# An antibody Fv against the strand face of an S-protein homolog

The target was an S-protein homolog from the malvid group of flowering plants, and the sequence used may represent one domain of the protein.

Target sequence: MATAFHVYVINNLGDDTNLTAHCRSKEIDLGTRVLEFGAAFDWDTDVPIGHVAEYWCDMSWASSHGDFQVFYEPRDAVRCGDEKCYWRIDRDGLYLYIKRDDDYELQFRWP

The binder was an antibody Fv of 226 residues.

Starting design: VH: QITLKESGPTLVKPTQTLTLTCTFSGFKLNKSDQLLSWIRQPPGKALEWLALIANPNNNKNNPSLKSRLTVTKDTSKNQVVLTMTNMDPVDTATYYCARPRGMFALQYWGQGTLVTVSS VL: DIQMTQSPSSLSTSVGDRVTITCRASQGIRNRLAWYQQKPGKAPKLLIYEASDLESGVASRFSGSGSGTDFTFTISSLQPEDVATYFCQQNLKFPFTFGQGTKLEIK

This is the structural model for those sequences.
């Protein structure tokens, strides 16, 4: 039985810049959010028994756009602390809090 | 282990500009996601959040002090600098730098430095 | 700005007693609330984040609950080392405002 994680997508763009995020898994569409600087969209992962938890967020701000795998259980279960995965969405890319380093690290750049 | 330390003058005259430095160990400021907040606490009064900075292009100052505050990063020295213009006796407070983890809850605090504004 | 109001402003009770402090936000803040402990001459220490999550290394006698506008901080059995001022803080919207504090003393 998979351990539930809580995933956060935090707008860290600054300058009153809004982030549009559409997050989903294969089973669940979480809808589209418009997030102000400092706001976050967050959810508990939920995956049918026998499946790997996976979530994607299609995100855009200004002229930047990308679709990113913000949760993949085999990758993230060993690096997110306290079953919480914090993503800060910044102008150069997406940063994930890494428990081992007690710090945020760049995972994806905007295409 | 992450540590923070505030440094700067402890006495400032009215109208002068205050410059405080927060020096870090245990992490590097060269990453754009590294956040820091400045907070102050007048003697015997509530904490007041002053500013949040990640990089020059994504910061936020308390609107009540917006025109007086500048916060900058010096990544080569692993430091964040707070500048506050036109100091007044009501600005007498202990000033803290603090780093959030996860959301914006302040996990790591410096020891604080008391700044007294008087003639 | 979101105003944060704590109750009571001070409290005196005995070792072993259950302590309850409340915090009310002037508008909904979901679970974006933290509780801090501050001892005289020291920086605040984070105890609870996201309303109910215990910070690593913090004693299990401390807890938090609530969402929206009404939040509660509890010490299940007061210890002598818990004498301090306790503050709530919202971190949903800038500026991140603090409550005025609750001074806790032992009889």
């Amino acid at each position: 039985m998979a351990t539930a994680f809580h995933v956060y997508v935090i707008n860290n763009l600054g300058d009153d810049t809004n982030l549009t995020a559409h997050c989903r898994s294969k089973e669940i569409d979480l809808g589209t959010r418009v997030l102000e600087f400092g706001a976050a969209f967050d959810w508990d992962t939920d995956v049918p028994i026998g499946h790997v938890a996976e979530y994607w967020c299609d995100m855009s701000w200004a002229s930047s756009h990308g679709d990113f795998q913000v949760f993949y259980e085999p990758r993230d279960a060993v690096r997110c602390g306290d079953e919480k995965c914090y993503w800060r969405i910044d102008r150069d890319g997406l940063y994930l809090y890494i428990k081992r380093d007690d710090d945020y690290e760049l995972q994806f750049r905007w295409p | 282990q992450i540590t923070l330390k505030e440094s700067g003058p402890t006495l400032v005259k009215p109208t002068q500009t205050l410059t405080l430095t927060c020096t870090f160990s245990g992490f590097k400021l060269n990453k754009s996601d590294q956040l820091l907040s400045w907070i102050r606490q007048p003697p015997g009064k509530a904490l007041e959040w002053l500013a949040l900075i990640a990089n020059p292009n994504n910061n936020k100052n308390n609107p009540s002090l917006k025109s007086r505050l500048t916060v900058t990063k010096d990544t080569s020295k692993n430091q964040v600098v707070l500048t506050m213009t036109n100091m007044d006796p009501v600005d007498t407070a202990t000033y803290y730098c603090a780093r959030p983890r996860g959301m914006f809850a302040l996990q790591y605090w410096g020891q604080g430095t008391l700044v007294t504004v008087s003639s | 700005d979101i105003q944060m109001t704590q109750s009571p402003s001070s409290l005196s009770t005995s070792v072993g007693d259950r302590v309850t402090i409340t915090c009310r936000a002037s508008q909904g803040i979901r679970n974006r609330l933290a509780w801090y402990q501050q001892k005289p001459g020291k920086a605040p220490k984070l105890l609870i984040y996201e309303a109910s999550d215990l910070e690593s290394g913090v004693a299990s006698r401390f807890s938090g609950s609530g969402s929206g506008t009404d939040f509660t901080f509890t010490i299940s059995s007061l210890q002598p080392e818990d004498v301090a001022t306790y503050f709530c803080q919202q971190n949903l919207k800038f500026p991140f405002t603090f409550g005025q504090g609750t001074k806790l003393e032992i009889k």

The site lay mostly on the target's strands, where Tyr8, Ile10, Ala40, Tyr86, Tyr95, Tyr97 and Tyr104 were interspersed with the charged Asp42, Lys84, Arg88 and Asp102. Loops contributed further residues, including Asn12, Asp15, Phe37 and Asp82.

All structures and binding outcomes described here came from computation, and none from experiment. Binder residues are marked heavy-chain or light-chain and numbered sequentially along each chain. Each variant was made from the best design so far and compared with it.

## The light-chain contacts and their surroundings

With tyrosine in place of light-chain Glu50, the first variant ranked far lower than the starting design. The glutamate had lain against the target's Tyr8, hydrogen-bonded to Tyr8 and Tyr86, and formed a salt bridge with Lys84. Tyrosine is bulkier and uncharged, so it probably could not sustain this network, although the variant could not be positioned reliably enough to show new contacts.

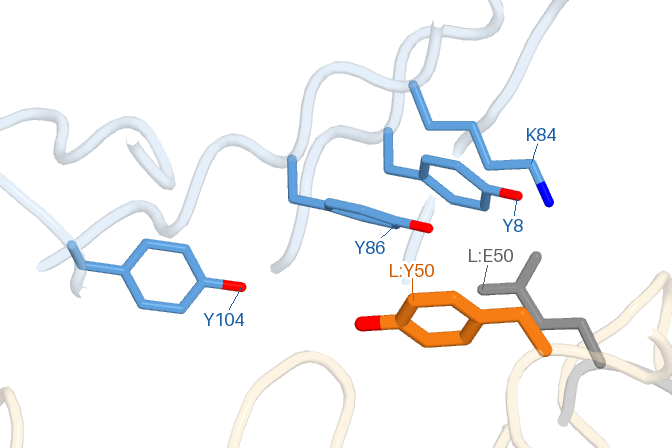
Tyrosine in place of light-chain Glu50, with the old side chain gray, the new one orange, and target Tyr8, Lys84, Tyr86 and Tyr104 blue. These views use one predicted model apiece and draw its polar contacts as dashes; only those that persist from model to model count as bonds in the text.

Histidine in place of light-chain Arg32 was predicted to be very harmful. The arginine's salt bridge to the target's Asp42 gave way to faint contact with Ala40 and Asp42, and gains elsewhere did not compensate. Shorter and mostly neutral, histidine was presumably a poor partner for the carboxylate.

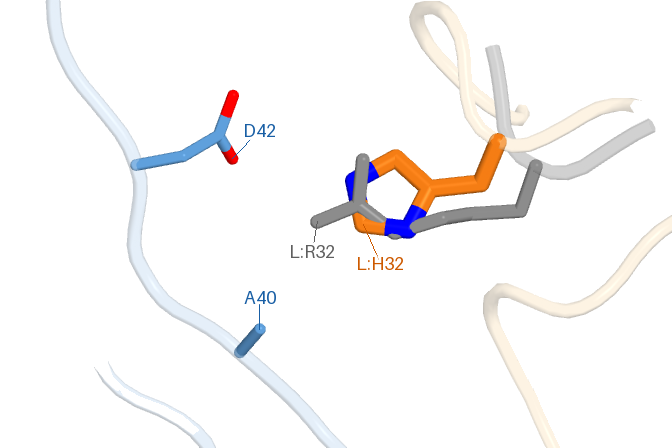
Histidine in place of light-chain Arg32, beside target Ala40 and Asp42.

One variant combined phenylalanine in place of heavy-chain Tyr108, threonine in place of light-chain Glu50 and lysine in place of light-chain Phe94. Predicted binding was greatly reduced, and no dependable arrangement of the complex emerged. The edits removed a hydroxyl suited to bonding with the target's Asp102, the carboxylate facing its Lys84 and the ring resting on its Phe37. Their separate costs could not be distinguished.

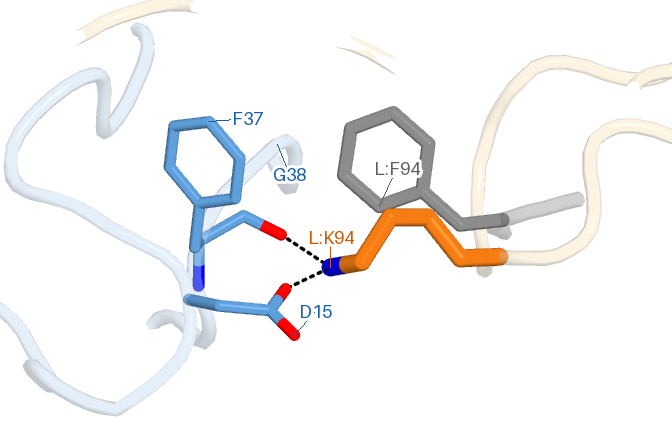
Lysine in place of light-chain Phe94, with target Asp15, Phe37 and Gly38.

With tyrosine in place of heavy-chain Asn59, phenylalanine in place of light-chain Asp53 and tyrosine in place of light-chain Phe94, the modelled interface deteriorated sharply. Heavy-chain position 59, previously without a steady partner, only grazed the target's Asp15 and Phe37. Light-chain Tyr94 retained contact with target Phe37 and added Gly38, while light-chain Phe53 lay against target Lys84 without the former salt bridge. That lost charge pair was a plausible cause, but was not isolated.

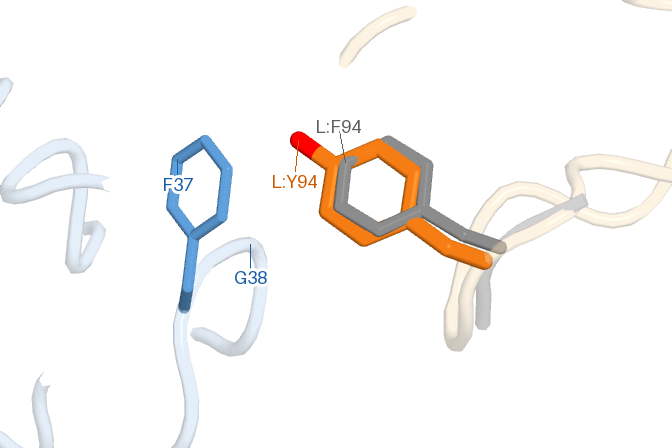
Tyrosine in place of light-chain Phe94, beside target Phe37 and Gly38.

Histidine in place of light-chain Arg30 left predicted binding essentially unchanged and was not retained. The salt bridge from this position to the target's Asp42 disappeared with no lasting contact to replace it, and heavy-chain Arg101 lost its bridge to target Asp82. Of the two light-chain arginines facing Asp42, Arg30 thus appeared the more dispensable.

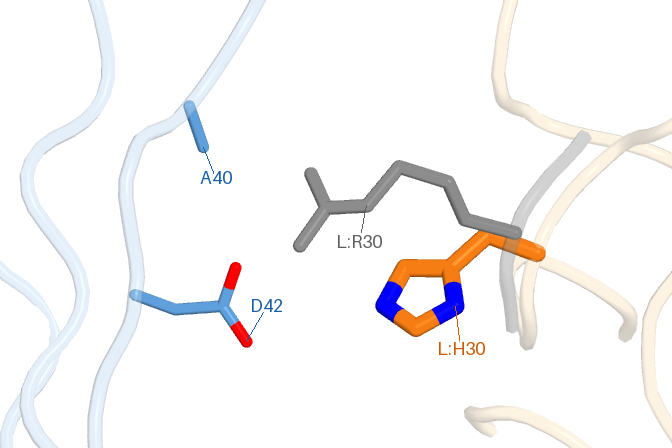
Histidine in place of light-chain Arg30, with target Ala40 and Asp42.

Phenylalanine in place of light-chain Glu50 was expected to hurt binding severely. As with tyrosine, the binder could not be placed with confidence. Phenylalanine can neither hydrogen-bond to the target's Tyr8 and Tyr86 as the glutamate had nor balance the charge of Lys84, which suggested that this patch preferred a carboxylate despite its aromatic character.

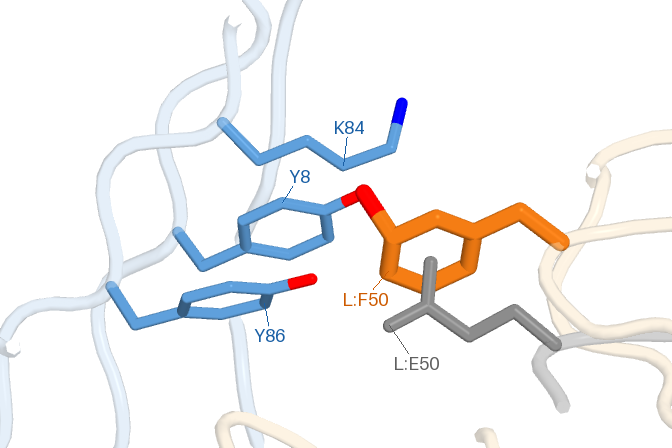
Phenylalanine in place of light-chain Glu50, with target Tyr8, Lys84 and Tyr86.

The variant with tryptophan in place of light-chain Arg32 ranked lower. The indole settled against the target's Ala40, but the salt bridge to Asp42 was gone, as was that between heavy-chain Arg101 and target Asp82. Nonpolar contact apparently did not repay the loss of charge pairing.

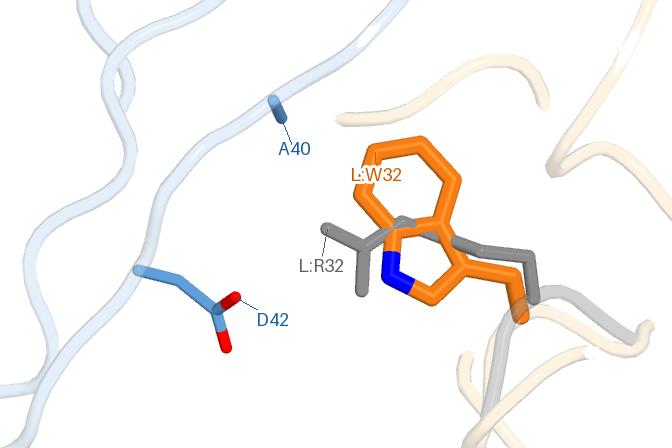
Tryptophan in place of light-chain Arg32, beside target Ala40 and Asp42.

Valine in place of light-chain Phe94 reduced predicted binding. The phenylalanine had rested against the target's Phe37, which valine scarcely reached, and the bridge from heavy-chain Arg101 to target Asp82 was again lost. Hydrophobicity alone seemed insufficient without the reach and broad face of a ring.

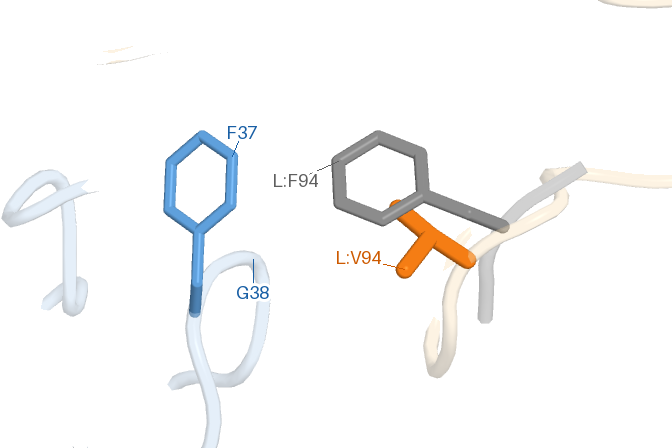
Valine in place of light-chain Phe94, with target Phe37 and Gly38.

## The heavy-chain CDR3 loop and its neighbours

Glutamine in place of heavy-chain Met103 ranked far below the starting design, which was still the best design so far. Methionine had nestled among the target's Tyr8, Ile10 and Ala40, with its backbone hydrogen-bonded to Arg88. Glutamine gave up these contacts and lay against Tyr86 instead. Since the two side chains are similar in length, the likely difficulty was a polar amide on a largely nonpolar patch.

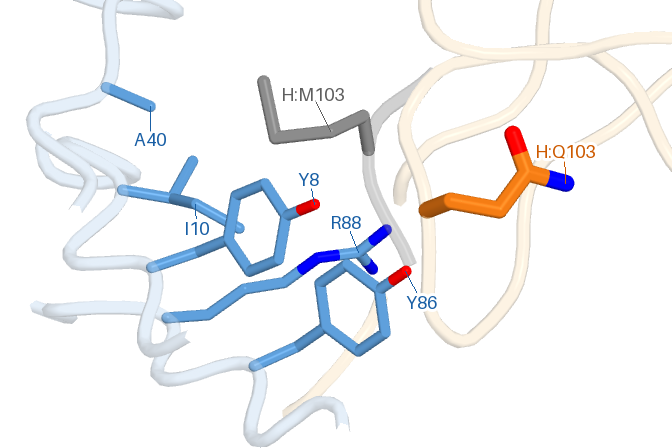
Glutamine in place of heavy-chain Met103, among target Tyr8, Ile10, Ala40, Tyr86 and Arg88.

Three heavy-chain edits, isoleucine in place of Asn55, aspartate in place of Asn59 and leucine in place of Gly102, were together predicted to be very harmful. Positions 55 and 59 had little or no target contact before or after. At position 102, backbone hydrogen bonds to the target's Arg88 and Tyr104 were exchanged for side-chain contact with Tyr86 and Tyr97. Light-chain Glu50 also lost its hydrogen bond to target Tyr86, but this variant alone could not identify the edit responsible.

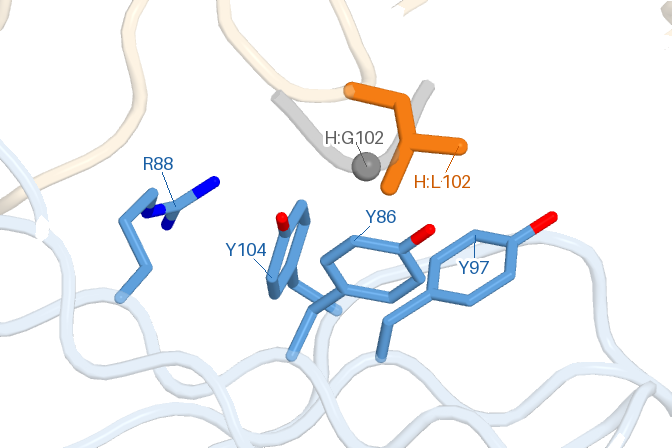
Leucine in place of heavy-chain Gly102, with target Tyr86, Arg88, Tyr97 and Tyr104.

With phenylalanine in place of light-chain Arg32, the modelled interface deteriorated. The ring made only glancing contact with the target's Tyr8 and Asp42. Histidine, tryptophan and phenylalanine had each removed the salt bridge to Asp42 and each ranked lower, supporting the inference that this position needed a positive charge.

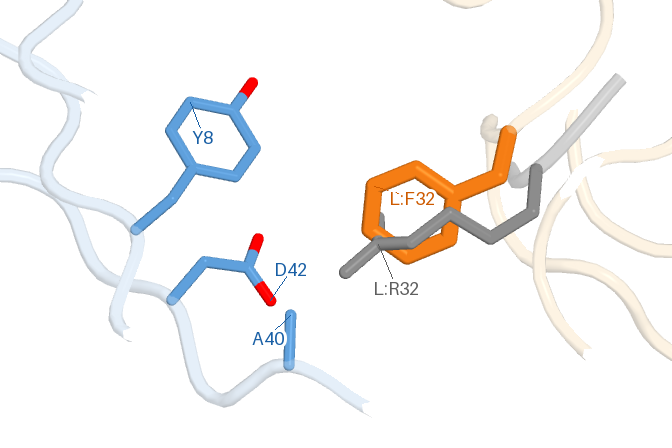
Phenylalanine in place of light-chain Arg32, with target Tyr8, Ala40 and Asp42.

On its own, leucine in place of heavy-chain Gly102 was predicted to be harmless, though it offered no gain and was not kept. It again traded the backbone bonds to the target's Arg88 and Tyr104 for contact with Tyr86 and Tyr97, apparently an even exchange. The large loss in the earlier combination therefore probably involved the edits at heavy-chain positions 55 and 59, by themselves or together with the leucine.

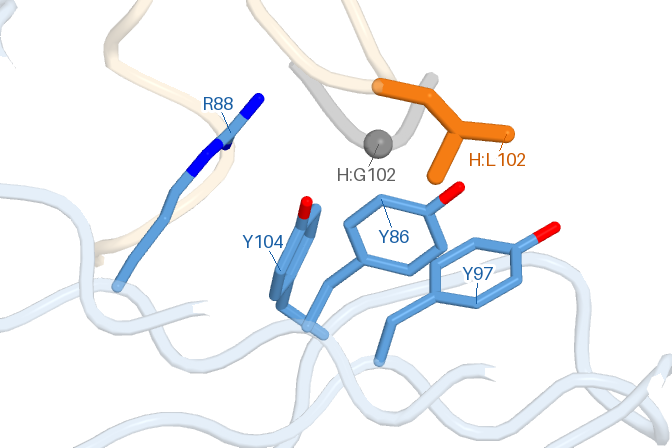
Leucine in place of heavy-chain Gly102, among target Tyr86, Arg88, Tyr97 and Tyr104.

Isoleucine in place of heavy-chain Gly102 improved predicted binding, and this variant became the best design so far. Like leucine, it met the target's Tyr86 and Tyr97, but now the backbone of heavy-chain Arg101 took over the glycine's hydrogen bonds to target Arg88 and Tyr104. Isoleucine branches close to the backbone, which may have favored a loop shape allowing both kinds of contact. The gain came despite some losses, including the hydrogen bond from light-chain Glu50 to target Tyr8.

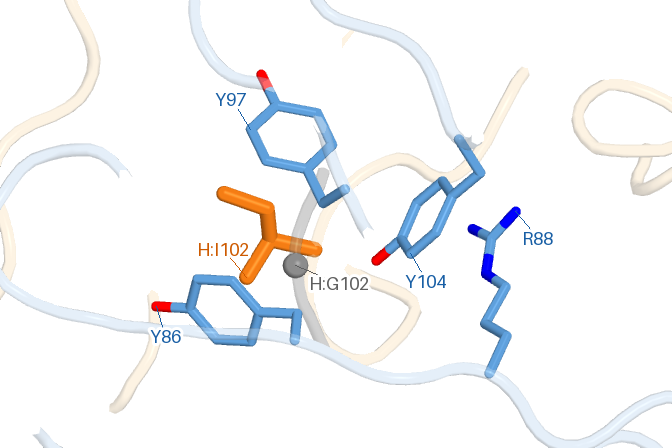
Isoleucine in place of heavy-chain Gly102, with target Tyr86, Arg88, Tyr97 and Tyr104.

## The heavy-chain loops and the rim of the site

Arginine in place of heavy-chain Ser32, serine in place of light-chain Arg30 and serine in place of light-chain Asp53 were added to the isoleucine design, and the variant ranked lower. Where heavy-chain Ser32 had only brushed the target's Tyr95, arginine lay against it, paired with Asp103 and made a backbone hydrogen bond to Arg88. However, light-chain position 30 lost its salt bridge to target Asp42, and position 53 held target Lys84 through a hydrogen bond instead of a salt bridge. These losses may have outweighed the gains, though the effects were not separated.

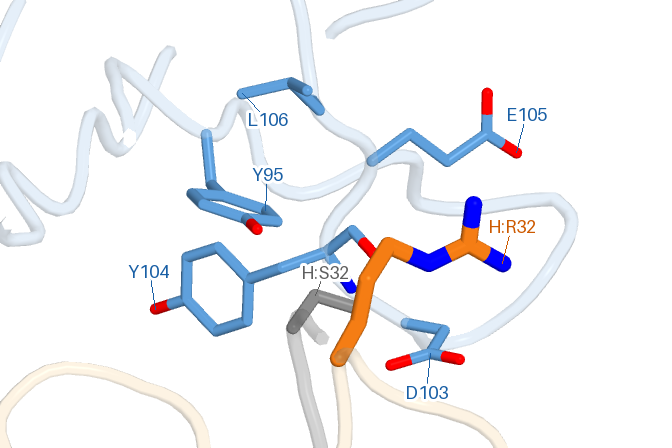
Arginine in place of heavy-chain Ser32, with target Tyr95, Asp103, Tyr104, Glu105 and Leu106.

Another variant carried three heavy-chain edits: tyrosine in place of Leu52, glutamine in place of Arg99 and proline in place of Ile102. It ranked higher, and all three were carried forward. Tyrosine preserved the leucine's contact with the target's Phe37 and added a hydrogen bond to Asn12, whose backbone also gained a bond from heavy-chain Asn58. Glutamine surrendered the salt bridge to target Asp103 and found no steady partner. Proline stayed against target Tyr86 and Tyr97, although the backbone bonds of heavy-chain Arg101 were lost. New bonding around Asn12 and a stiffer loop were both plausible benefits, but no single edit could be credited.

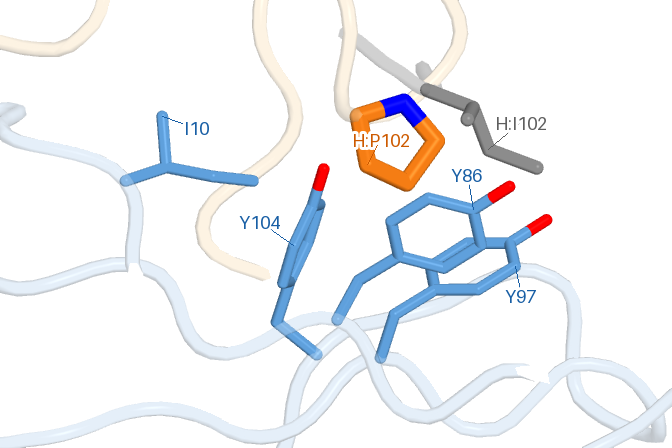
Proline in place of heavy-chain Ile102, with target Ile10, Tyr86, Tyr97 and Tyr104.

With arginine in place of heavy-chain Pro56, histidine in place of heavy-chain Arg101 and isoleucine in place of heavy-chain Pro102, predicted binding was about the same, and the edits were not adopted. The binder shifted, and the previously unengaged position 56 just reached the target's Arg91 and Asp92. Heavy-chain Arg101 had bonded to target Tyr86 while lying near the like-charged Lys99; histidine instead contacted target Tyr97 and Asp102, hydrogen-bonding to Asp102 and, through its backbone, to Tyr104. Isoleucine kept the proline's partners. Losses elsewhere, including the bond to the backbone of target Asn12, may have offset the gains.

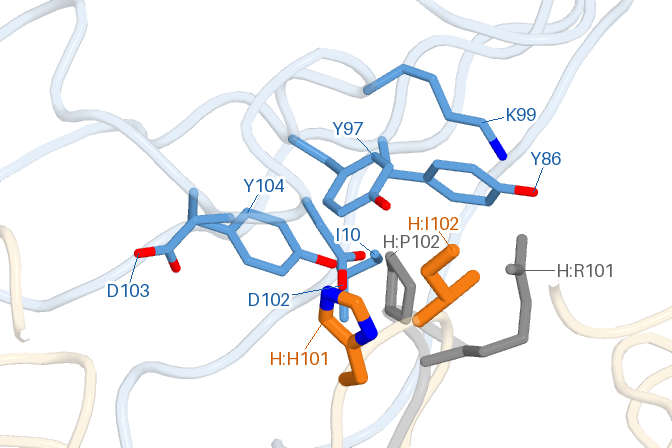
Histidine in place of heavy-chain Arg101 and isoleucine in place of heavy-chain Pro102, with target residues including Tyr86, Tyr97, Lys99, Asp102 and Tyr104.

Threonine in place of heavy-chain Asp33 was expected neither to help nor to hurt, so aspartate stayed. Threonine remained against the target's Tyr95 and gained a hydrogen bond to Asp103, while giving up the salt bridge to Arg88 and the hydrogen bond to Tyr95. The position seemed to accept either set of polar partners.

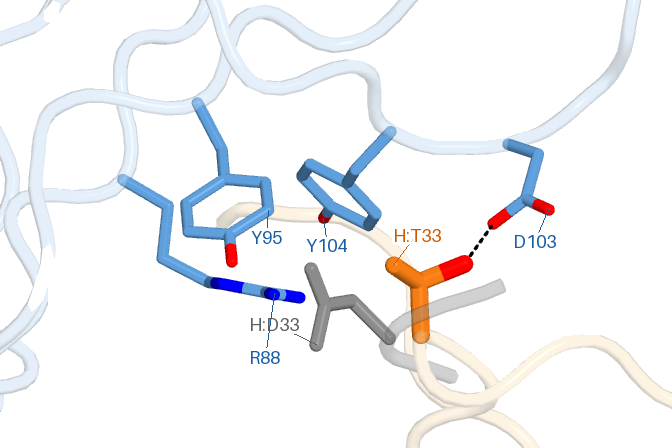
Threonine in place of heavy-chain Asp33, with target Arg88, Tyr95, Asp103 and Tyr104.

When the heavy chain received tyrosine in place of Asn55, arginine in place of Pro56 and isoleucine in place of Pro102, the modelled interface deteriorated greatly. The asparagine's slight contact with the target's Asp90 vanished, neither new residue at 55 or 56 engaged steadily, and isoleucine retained target Tyr86 and Tyr97. The binder shifted, losing the links from heavy-chain Asp33, Leu35 and Asn58 to target Arg88, Tyr104 and Asn12, respectively. Both variants that replaced heavy-chain Asn55 ranked far lower, but neither isolated it, and its direct contacts did not explain so large an effect.

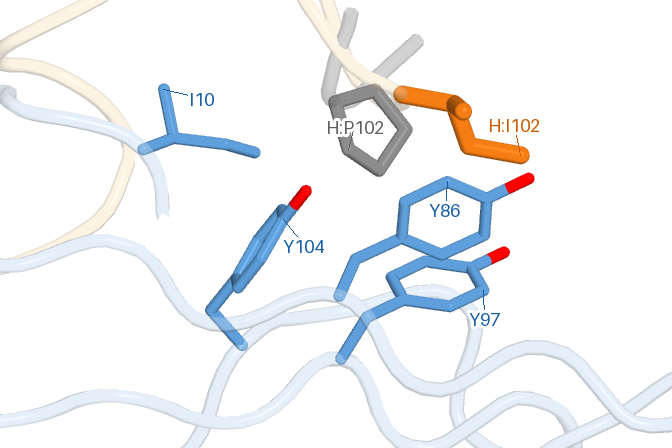
Isoleucine in place of heavy-chain Pro102, with target Ile10, Tyr86, Tyr97 and Tyr104.

## The interface as a whole

The best design overall had three heavy-chain changes from the start: tyrosine in place of Leu52, glutamine in place of Arg99 and proline in place of Gly102, the last reached by way of isoleucine. It ranked far higher than the starting design, and its interface was predicted with confidence.

Final design: VH: QITLKESGPTLVKPTQTLTLTCTFSGFKLNKSDQLLSWIRQPPGKALEWLAYIANPNNNKNNPSLKSRLTVTKDTSKNQVVLTMTNMDPVDTATYYCAQPRPMFALQYWGQGTLVTVSS VL: DIQMTQSPSSLSTSVGDRVTITCRASQGIRNRLAWYQQKPGKAPKLLIYEASDLESGVASRFSGSGSGTDFTFTISSLQPEDVATYFCQQNLKFPFTFGQGTKLEIK

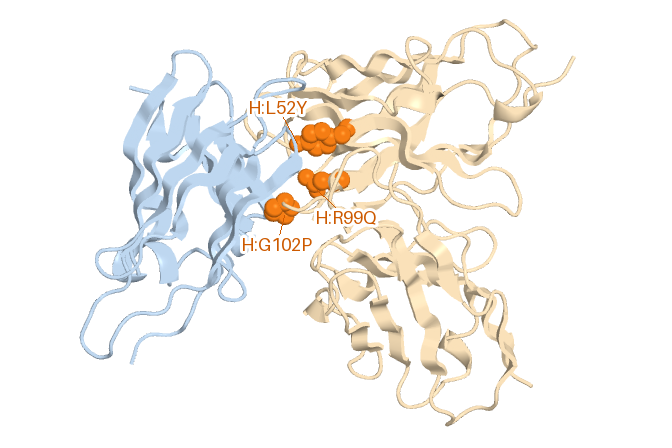
The whole final complex, with the target pale blue, the binder pale orange and the side chains that differ from the start as orange spheres.

The predictions favored nonpolar side chains in the heavy-chain CDR3 loop: methionine at 103 against the target's Tyr8, Ile10 and Ala40, and proline or isoleucine at 102 against its Tyr86 and Tyr97. Around target Phe37 they favored a ring at light-chain position 94 and, as part of a combined change, a heavy-chain Tyr52 that also bonded to target Asn12. Complementary charges completed the interface, chiefly light-chain Glu50 facing target Lys84, Tyr8 and Tyr86, and light-chain Arg32 facing target Asp42, with weaker evidence for light-chain Asp53.

Light-chain position 30 tolerated histidine and heavy-chain position 33 tolerated threonine, so not every salt bridge appeared essential. The predictions argued against aromatic replacements for light-chain Glu50 or Arg32, a small side chain for light-chain Phe94 and a polar amide for heavy-chain Met103, and they suggested caution at heavy-chain Asn55 and Asn59.